# Nanobody substitutions against a DUF5615 domain-containing protein

The target was a DUF5615 domain-containing protein from Acidobacteriota.

Target sequence: MNIRFQADNDLKFGIVKAVRRREPAIAFASAQEAGLEGISDPDLLDRAASENRILVSHDRRTMLEHFRAHLAAGKSSPGVLIVSQGAPIGLVAEAIVYIWSLADPQELRNQAYYLPSLSRHVFAR

Starting nanobody binder, numbered sequentially along the chain: DVQLQESGGGLVQAGGSLRLSCAASGSIDDFLIIGWWRQAPGKEREFVARIFDGRTTRLADSVKGRFTISIDSAENTLALQMNRLKPEDTAVYYCFAFVGRGYWGQGTQVTVSS

Backbone model:
């Protein structure tokens, strides 16, 4: 499986740990490991895209606005996962492992999905 | 909780066809991933086919060209059309759905005689 993940600064580190514990083969970079302190959302989106990583974030409002702008600028992204702040860590980790094992990268490209609600975010034109 | 119930299994001669169905208690249109796995005696459960986000399909290489996966939204069921069956397709077939968490059906036996 080729899907790789990047946590933003606001993602609970417990989620990264839980994913790694369940499936050590998953490449899931923490914000600290990637040196993301102080990075803006637009720069983070660019960096995640350049490293071919799906960006995982709690920030549904601002991140989705910046994601829309990223795509409108003609840039591509491996995708974004938006995780509810109150979601149980175990359920989120399980969802990420299922996505890693069962999704194709092209199915997630330029898309945003909510976890655990499991809905695709549809951008208005 | 989502409940999944498979049907349509049975005994069929090699070269024959079967159609499996999976009825779901929740709306299938809400499932991020729904599909079929199978387990032959003495083997691990293996991937057969799935639909992602109700839009795109993936099939295992061993069944490409022979199996077709589809959703019937009106009946709220998942189907697996299995053509040109081989003895190697003999297994218990499980419906699987991911909607917040993973759910498995109880399985239906498919036996392909030579």
């Amino acid at each position: 499986m080729n899907i790789r993940f990047q946590a933003d600064n606001d993602l609970k580190f417990g989620i990264v740990k839980a994913v790694r514990r369940r499936e050590p083969a998953i490449a899931f970079a923490s914000a600290q490991e990637a040196g993301l302190e102080g990075i803006s959302d637009p720069d983070l989106l660019d960096r995640a895209a350049s490293e071919n990583r799906i960006l995982v974030s709690h920030d549904r409002r601002t991140m989705l606005e910046h994601f829309r702008a990223h795509l409108a600028a003609g840039k591509s992204s491996p995708g974004v996962l938006i995780v509810s702040q109150g979601a149980p860590i175990g359920l989120v980790a399980e969802a990420i492992v299922y996505i890693w094992s069962l999704a194709d990268p092209q199915e997630l490209r330029n898309q945003a999905y909510y976890l655990p609600s499991l809905s695709r975010h549809v951008f208005a034109r | 909780d989502v409940q999944l119930q498979e049907s349509g299994g049975g005994l069929v001669q090699a070269g024959g066809s079967l159609r499996l169905s999976c009825a779901a208690s929740g709306s299938i249109d809400d499932f991020l991933i729904i599909g079929w796995w199978r387990q032959a005696p003495g083997k691990e459960r293996e991937f057969v086919a799935r639909i992602f986000d109700g839009r795109t399909t993936r099939l295992a290489d061993s069944v490409k060209g022979r199996f077709t996966i589809s959703i019937d939204s009106a009946e709220n069921t998942l189907a697996l059309q299995m053509n040109r069956l081989k003895p190697e397709d003999t297994a218990v077939y499980y419906c699987f759905a991911f909607v917040g968490r993973g759910y498995w059906g109880q399985g239906t036996q498919v036996t392909v005689s030579s």

All structures and binding effects described here were computed, not measured.

## p.Asp29Tyr + p.Asp53Asn

Binder Asp29, in CDR1, had no steady target contact. Asp53, in CDR2, packed against and hydrogen-bonded to target Tyr113 and formed a salt bridge with target Arg120. Predicted binding was reduced relative to the starting design, which remained the incumbent. Tyr29 made no lasting contact either, and Asn53 only grazed its two partners. Asparagine keeps the shape of aspartate without the charge, so losing the attraction to target Arg120 was the likelier cause.

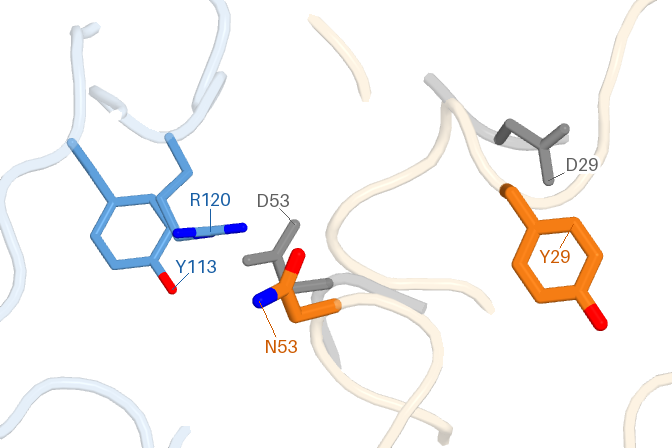
The p.Asp29Tyr + p.Asp53Asn substitutions with target Tyr113 and Arg120, showing old side chains in gray, new ones in orange and target residues in blue. In every panel, a dashed line is a polar contact in that particular model; the text counts only contacts that most of the models share.

## p.Gly100Ser + p.Arg101Trp

In the binder's CDR3, Gly100 brushed target Leu91 and Pro116, and Arg101 lay against Leu91. This mutant had reduced predicted binding and was dropped. Ser100 gained a hydrogen bond to the backbone of target Pro116, and Trp101 still packed on target Leu91, so the contacts did not explain the loss.

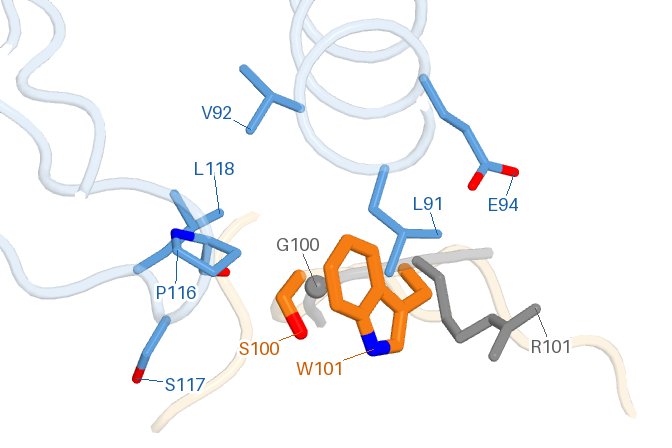
The p.Gly100Ser + p.Arg101Trp substitutions near target Leu91, Glu94 and Pro116.

## p.Val99Pro + p.Gly100Asp

Binder Val99, in CDR3, made no consistent contact, and its neighbour Gly100 only skimmed target Leu91 and Pro116. Together the substitutions improved predicted binding, and the mutant became the incumbent. Pro99 lightly touched the target's Pro116–Leu118 loop, while Asp100 kept the glycine's faint contacts. Adding proline and removing glycine both restrict a backbone, so the gain may have come from a CDR3 better held in its binding shape.

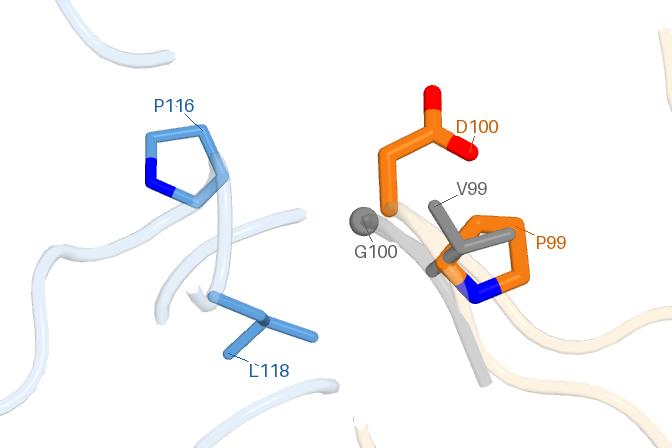
The p.Val99Pro + p.Gly100Asp substitutions beside target Pro116 and Leu118.

## p.Phe98Leu + p.Gly102Ala

Binder Phe98, in CDR3, packed against target Ala95, Tyr98 and Leu118, and binder Gly102 barely reached target Glu94 and Tyr98. Predicted binding improved again, and both substitutions were carried forward. Leu98 gave up target Ala95 but kept the other partners. Ala102 packed on target Tyr98 and hydrogen-bonded to target Glu94 through its backbone, and binder Arg58 regained a hydrogen bond to the backbone of target Ala103. Either a better-fitting hydrophobic side chain at 98 or the alanine's contacts could have been responsible.

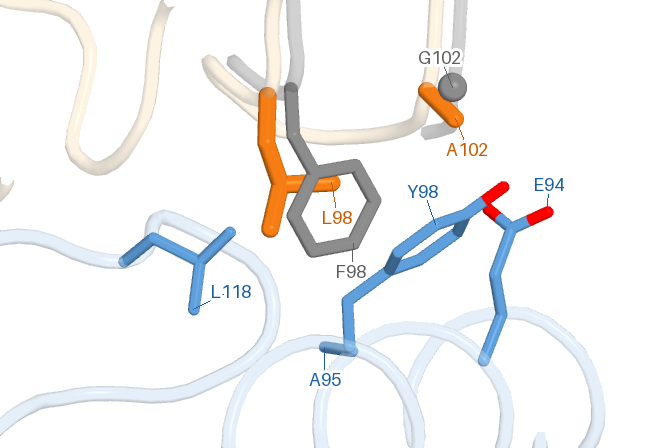
The p.Phe98Leu + p.Gly102Ala substitutions among target Glu94, Ala95, Tyr98 and Leu118.

## p.Asp29Ser + p.Ala102Gly

Binder Asp29 still had no steady partner, whereas the recently added Ala102 engaged target Glu94 and Tyr98. The pair improved predicted binding and gave a new incumbent. Ser29 stayed clear of the target and the restored Gly102 barely touched it, so contacts offered no explanation. The alanine was evidently dispensable, which pointed to Leu98 as the more useful part of the previous mutant.

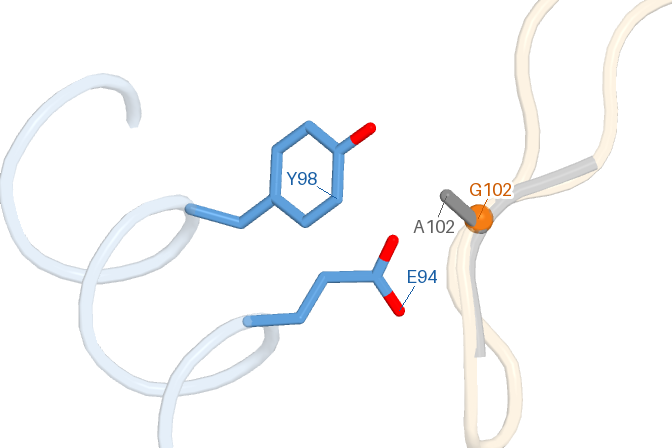
The p.Ala102Gly substitution beside target Glu94 and Tyr98.

## p.Arg58Lys + p.Asp100Ser

Binder Arg58, in CDR2, hydrogen-bonded to the backbone of target Ser101 and Ala103, packed on target Leu102 and formed a salt bridge with target Asp104. Binder Asp100 grazed target Leu91 and the Pro116–Leu118 loop. Predicted binding was essentially unchanged, and the incumbent stayed. Lys58 kept only the salt bridge, binder Arg50 lost its own to Asp104, and Ser100 remained peripheral. A positive charge at 58 may have mattered more than arginine's extra hydrogen bonds.

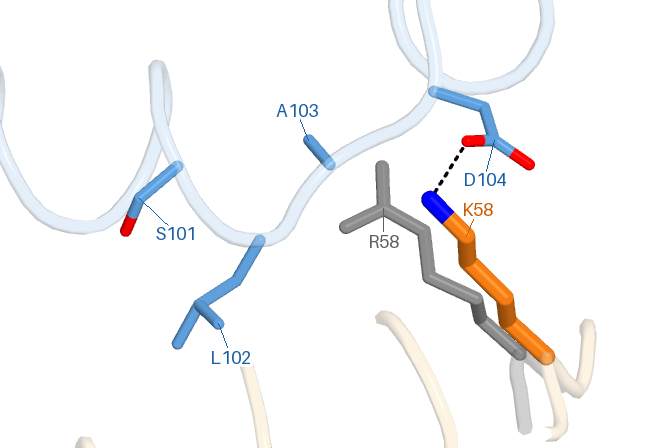
The p.Arg58Lys substitution facing target Ser101, Leu102, Ala103 and Asp104.

## p.Asp100Glu + p.Gly102Leu

Both CDR3 residues sat at the fringe of the interface, Asp100 by target Leu91 and the Pro116–Leu118 loop, and Gly102 by target Glu94 and Tyr98. Enlarging them reduced predicted binding, and neither change was kept. Glu100 made only faint contacts, while the binder's new Leu102 packed on target Tyr98. Binder Phe96 shifted from that tyrosine to target Leu102, which lost its contact with framework Trp37. The added bulk may have displaced existing packing along the target helix.

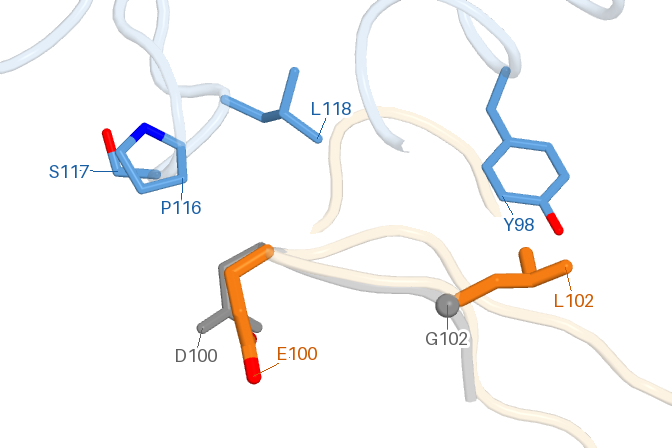
The p.Asp100Glu + p.Gly102Leu substitutions near target Tyr98 and Pro116–Leu118.

## p.Arg50Ile + p.Arg101Trp

Binder Arg50, in CDR2, formed salt bridges with target Asp104 and Glu107 and hydrogen-bonded to the backbone of target Leu102. Binder Arg101 rested on target Leu91. Predicted binding was sharply reduced, and the mutant was discarded. It could not be placed reliably on the target, so its contacts were unknown. Trp101 had appeared earlier without such a collapse, suggesting that the main damage came from leaving the acidic target residues without Arg50.

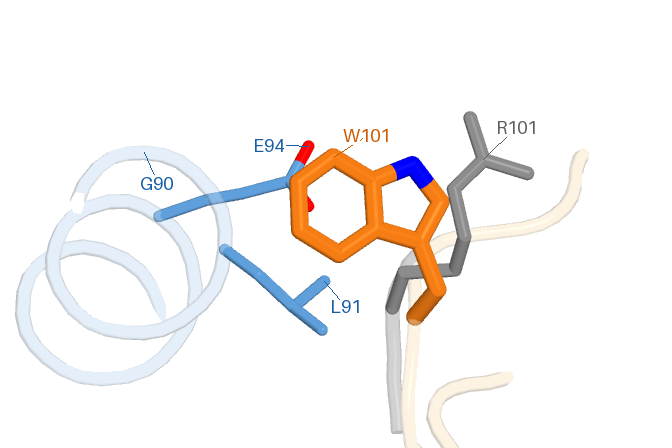
The p.Arg101Trp substitution, laid onto the incumbent's pose, near target Gly90, Leu91 and Glu94.

## p.Phe52Tyr + p.Arg55Glu

In the binder's CDR2, Phe52 packed against target Ala103, Glu107, Leu108 and Tyr113, and Arg55 sat near the similarly charged target Arg120. The incumbent held, as predicted binding was reduced. Tyr52 hydrogen-bonded to target Tyr113 but stopped packing on it and on Leu108, and binder Asp53 also lost its packing on Tyr113. Glu55 found no stable partner. Disturbed packing probably outweighed any relief of charge repulsion.

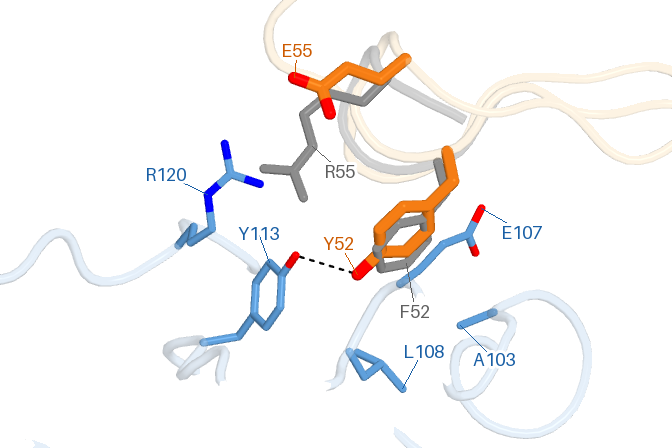
The p.Phe52Tyr + p.Arg55Glu substitutions with target Ala103, Glu107, Leu108, Tyr113 and Arg120.

## p.Ile33Val + p.Leu98Phe

Binder Ile33, in CDR1, packed on target Leu102, and binder Leu98 on target Tyr98 and Leu118. A large reduction in predicted binding followed, leaving the incumbent in place. Val33 kept its partner and Phe98 added target Ala95, but binder Arg58 lost its hydrogen bond to the backbone of target Ala103. That bond had returned when leucine was introduced at 98, so the larger ring may have altered how the nanobody sat.

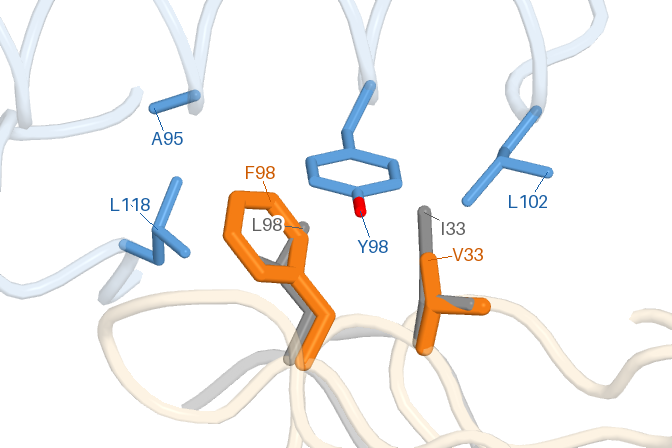
The p.Ile33Val + p.Leu98Phe substitutions with target Ala95, Tyr98, Leu102 and Leu118.

## p.Asp53Leu + p.Arg58Met

Binder Asp53 engaged target Tyr113 and Arg120, while Arg58 gripped the target's Ser101–Asp104 stretch. Making both hydrophobic greatly reduced predicted binding, and the mutant was set aside. Leu53 merely packed on target Tyr113, and Met58 on target Asp104. Binder Leu32 also left Tyr113, and binder Arg50 lost its salt bridge to Asp104. Nonpolar side chains could not replace the charge pairing and hydrogen bonds, which likely explained the drop.

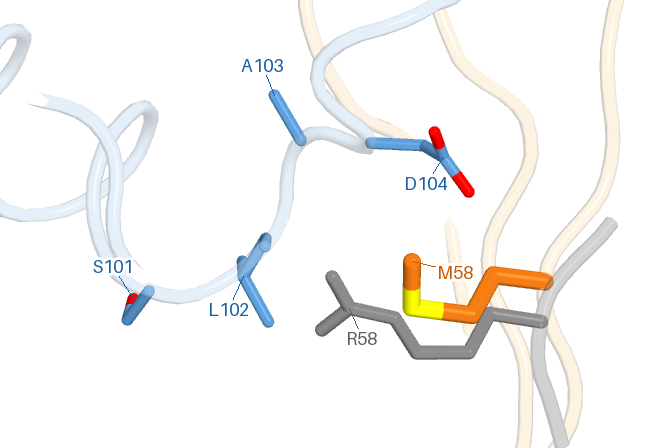
The p.Arg58Met substitution facing target Ser101, Leu102, Ala103 and Asp104.

## p.Leu32Lys + p.Pro99Ala

Binder Leu32, in CDR1, nestled against target Ile99, Tyr113 and Leu118, and Pro99 skimmed the target's Pro116–Leu118 loop. Predicted binding was much reduced, so the incumbent stood. Lys32 retained only target Leu118, Ala99 stayed marginal, and binder Asp53 stopped packing on target Tyr113. New contacts from binder Ile33 to target Leu118 and from the Gly102 backbone to target Glu94 did not compensate. A charge probably suited this hydrophobic patch poorly, and CDR3 may also have loosened without proline.

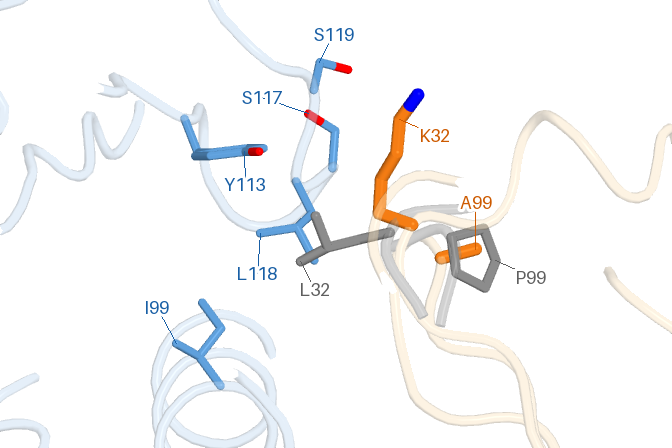
The p.Leu32Lys + p.Pro99Ala substitutions near target Ile99, Tyr113, Ser117 and Leu118.

## p.Asp53Tyr + p.Phe96Tyr

Binder Asp53 linked target Tyr113 and Arg120, and Phe96, at the base of CDR3, packed on target Tyr98. With tyrosine at both positions, predicted binding was severely reduced and the mutant was dropped. No dependable pose emerged. Losing the charge at 53 fitted the earlier results there, but the effect of the added hydroxyl at 96 could not be separated from it.

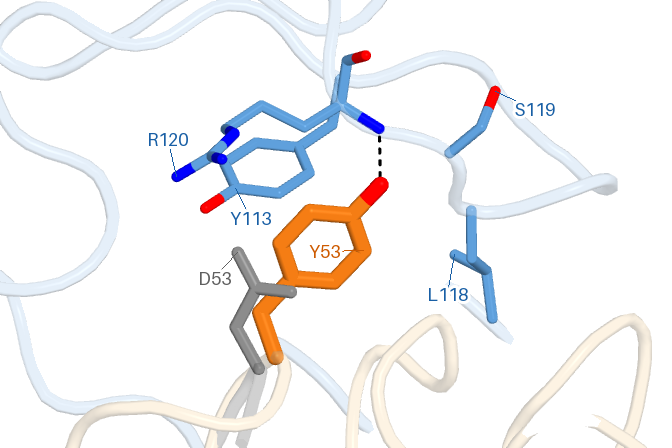
The p.Asp53Tyr substitution near target Tyr113, Leu118, Ser119 and Arg120.

## p.Phe52Met + p.Arg101Tyr

Binder Phe52 covered target Ala103, Glu107, Leu108 and Tyr113, and binder Arg101 leaned on target Leu91. The mutant showed strongly reduced predicted binding and was not retained. Met52 no longer reached target Tyr113, Tyr101 still packed on Leu91, and binder Arg58 lost its hydrogen bond to the backbone of target Ala103. Both changes at 52 had now lost packing on Tyr113, a plausible cause, although aromatic residues at 101 had also always accompanied losses.

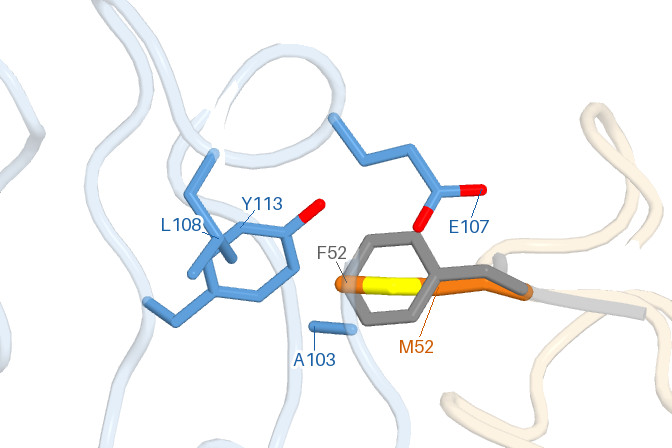
The p.Phe52Met substitution among target Ala103, Glu107, Leu108 and Tyr113.

## p.Leu32Phe + p.Ile33Val

In the binder's CDR1, Leu32 contacted target Ile99, Tyr113 and Leu118, and Ile33 contacted target Leu102. These substitutions left predicted binding about the same, and the incumbent was kept. Both new residues held the same partners. Binder Phe96 gained target Leu102 and binder Asp100 gained target Ser117, while binder Arg101 left target Leu91. The patch seemed to accept hydrophobic residues of different sizes. Tolerance of Val33 here also implicated Phe98 in the earlier loss with p.Ile33Val + p.Leu98Phe.

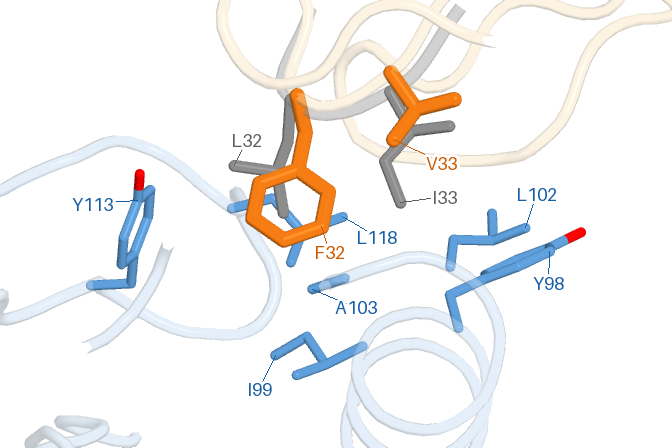
The p.Leu32Phe + p.Ile33Val substitutions with target Ile99, Leu102, Tyr113 and Leu118.

## p.Arg50Pro + p.Phe96Leu

Binder Arg50 held target Asp104, Glu107 and the Leu102 backbone, while binder Phe96 lay against target Tyr98. Predicted binding was drastically reduced, and the incumbent remained. As with the other mutant lacking Arg50, the binding pose was uncertain. Proline could not pair with the acidic residues and may have distorted the binder's strand, though the smaller side chain at 96 could also have contributed.

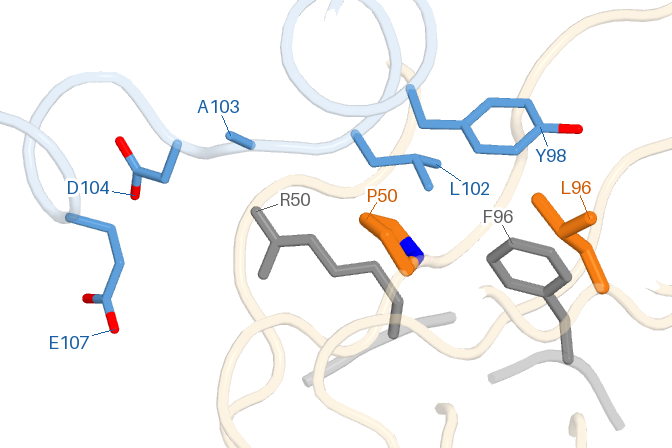
The p.Arg50Pro + p.Phe96Leu substitutions near target Tyr98, Leu102, Asp104 and Glu107.

## p.Leu98Phe + p.Pro99Val

These substitutions restored the starting residues at two CDR3 positions, where Leu98 packed on target Tyr98 and Leu118 and Pro99 brushed the target's Pro116–Leu118 loop. The reversion reduced predicted binding by a wide margin and was rejected. Phe98 additionally reached target Glu94 and Ala95, and Val99 touched the loop as lightly as proline had. Wider contact again brought no benefit, suggesting that fit and loop shape mattered more.

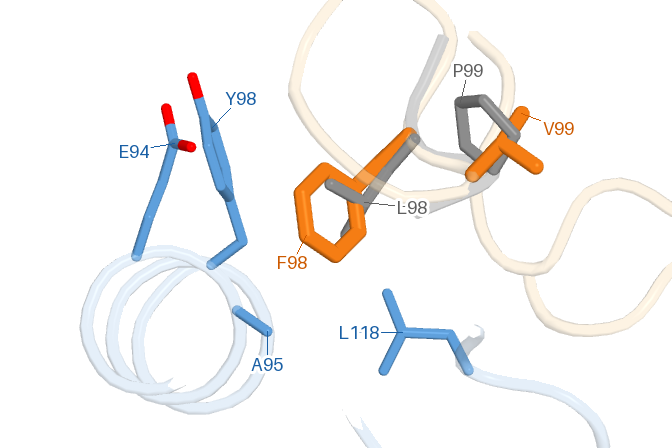
The p.Leu98Phe + p.Pro99Val substitutions with target Glu94, Ala95, Tyr98 and Leu118.

## p.Asp53Ser + p.Asp100Trp

Binder Asp53 bonded to target Tyr113 and Arg120, whereas Asp100 only grazed target Leu91 and the Pro116–Leu118 loop. Predicted binding was heavily reduced, so neither substitution was adopted. Ser53 hardly reached Tyr113, Trp100 gained no firm packing despite its size, and binder Arg58 lost its hydrogen bond to the backbone of target Ala103. The missing carboxylate at 53 was again a likely cause.

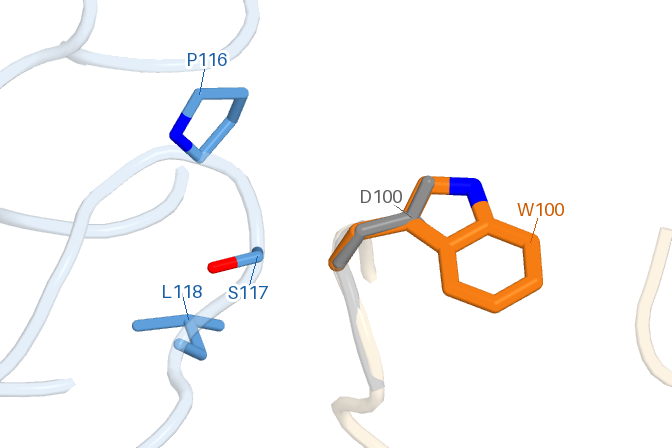
The p.Asp100Trp substitution beside target Pro116, Ser117 and Leu118.

## p.Asp53Phe + p.Thr57Leu

In the binder's CDR2, Asp53 paired with target Tyr113 and Arg120, and Thr57 had no regular target contact. The result was far weaker predicted binding, and the incumbent stayed. Phe53 packed on target Tyr113, Ser119 and Arg120 without a hydrogen bond or salt bridge, and Leu57 found no partner. Binder Arg58 lost its packing on target Leu102 and its bond to the Ala103 backbone. Aromatic packing apparently could not replace the aspartate's polar interactions.

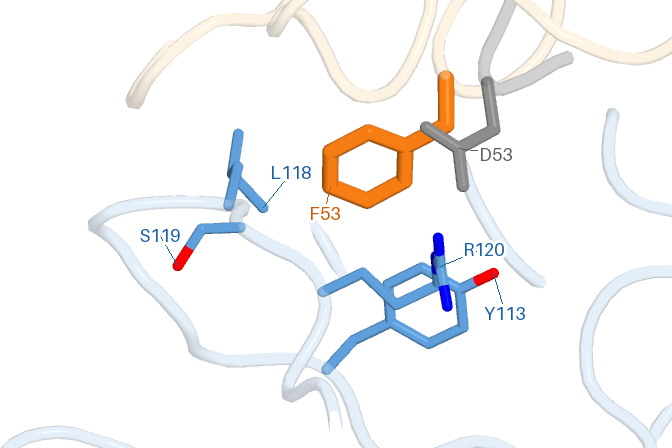
The p.Asp53Phe substitution near target Tyr113, Leu118, Ser119 and Arg120.

## Final design: p.Asp29Ser + p.Phe98Leu + p.Val99Pro + p.Gly100Asp

The best design overall was the incumbent established by p.Asp29Ser + p.Ala102Gly. Its predicted binding was greatly improved over the start, and its interface was modelled with confidence.

Final sequence: DVQLQESGGGLVQAGGSLRLSCAASGSISDFLIIGWWRQAPGKEREFVARIFDGRTTRLADSVKGRFTISIDSAENTLALQMNRLKPEDTAVYYCFALPDRGYWGQGTQVTVSS

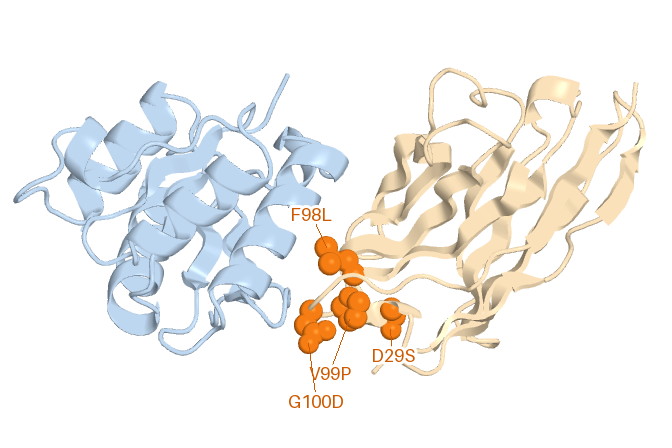
The whole final complex, with the target in pale blue, the binder in pale orange and side chains that differ from the start as orange spheres.

## What the predictions favored for this target

Because substitutions came in pairs, preferences at single positions were inferences. The predictions favored complementary charges in the binder's CDR2: Arg50 facing target Asp104 and Glu107, arginine or lysine at 58 facing Asp104, and Asp53 facing target Tyr113 and Arg120. Binder Thr56 added a hydrogen bond to target Glu107.

Hydrophobic packing carried the rest. The predictions favored binder Phe52 against target Leu108 and Tyr113, leucine or phenylalanine at 32 against target Ile99, Tyr113 and Leu118, and isoleucine or valine at 33, alongside Trp37, against target Leu102. In CDR3 they favored Phe96 and Leu98 against target Tyr98, followed by Pro99, aspartate or serine at 100, Arg101 by target Leu91, and glycine at 102.

The changes to avoid, by these predictions, were replacing binder Arg50 or Asp53, removing the charge at 58, putting a charge at 32, and adding bulk at 98, 100 or 102. Aromatic residues at 101 were also disfavored. A side chain that touched more of the target did not, for that reason alone, improve predicted binding.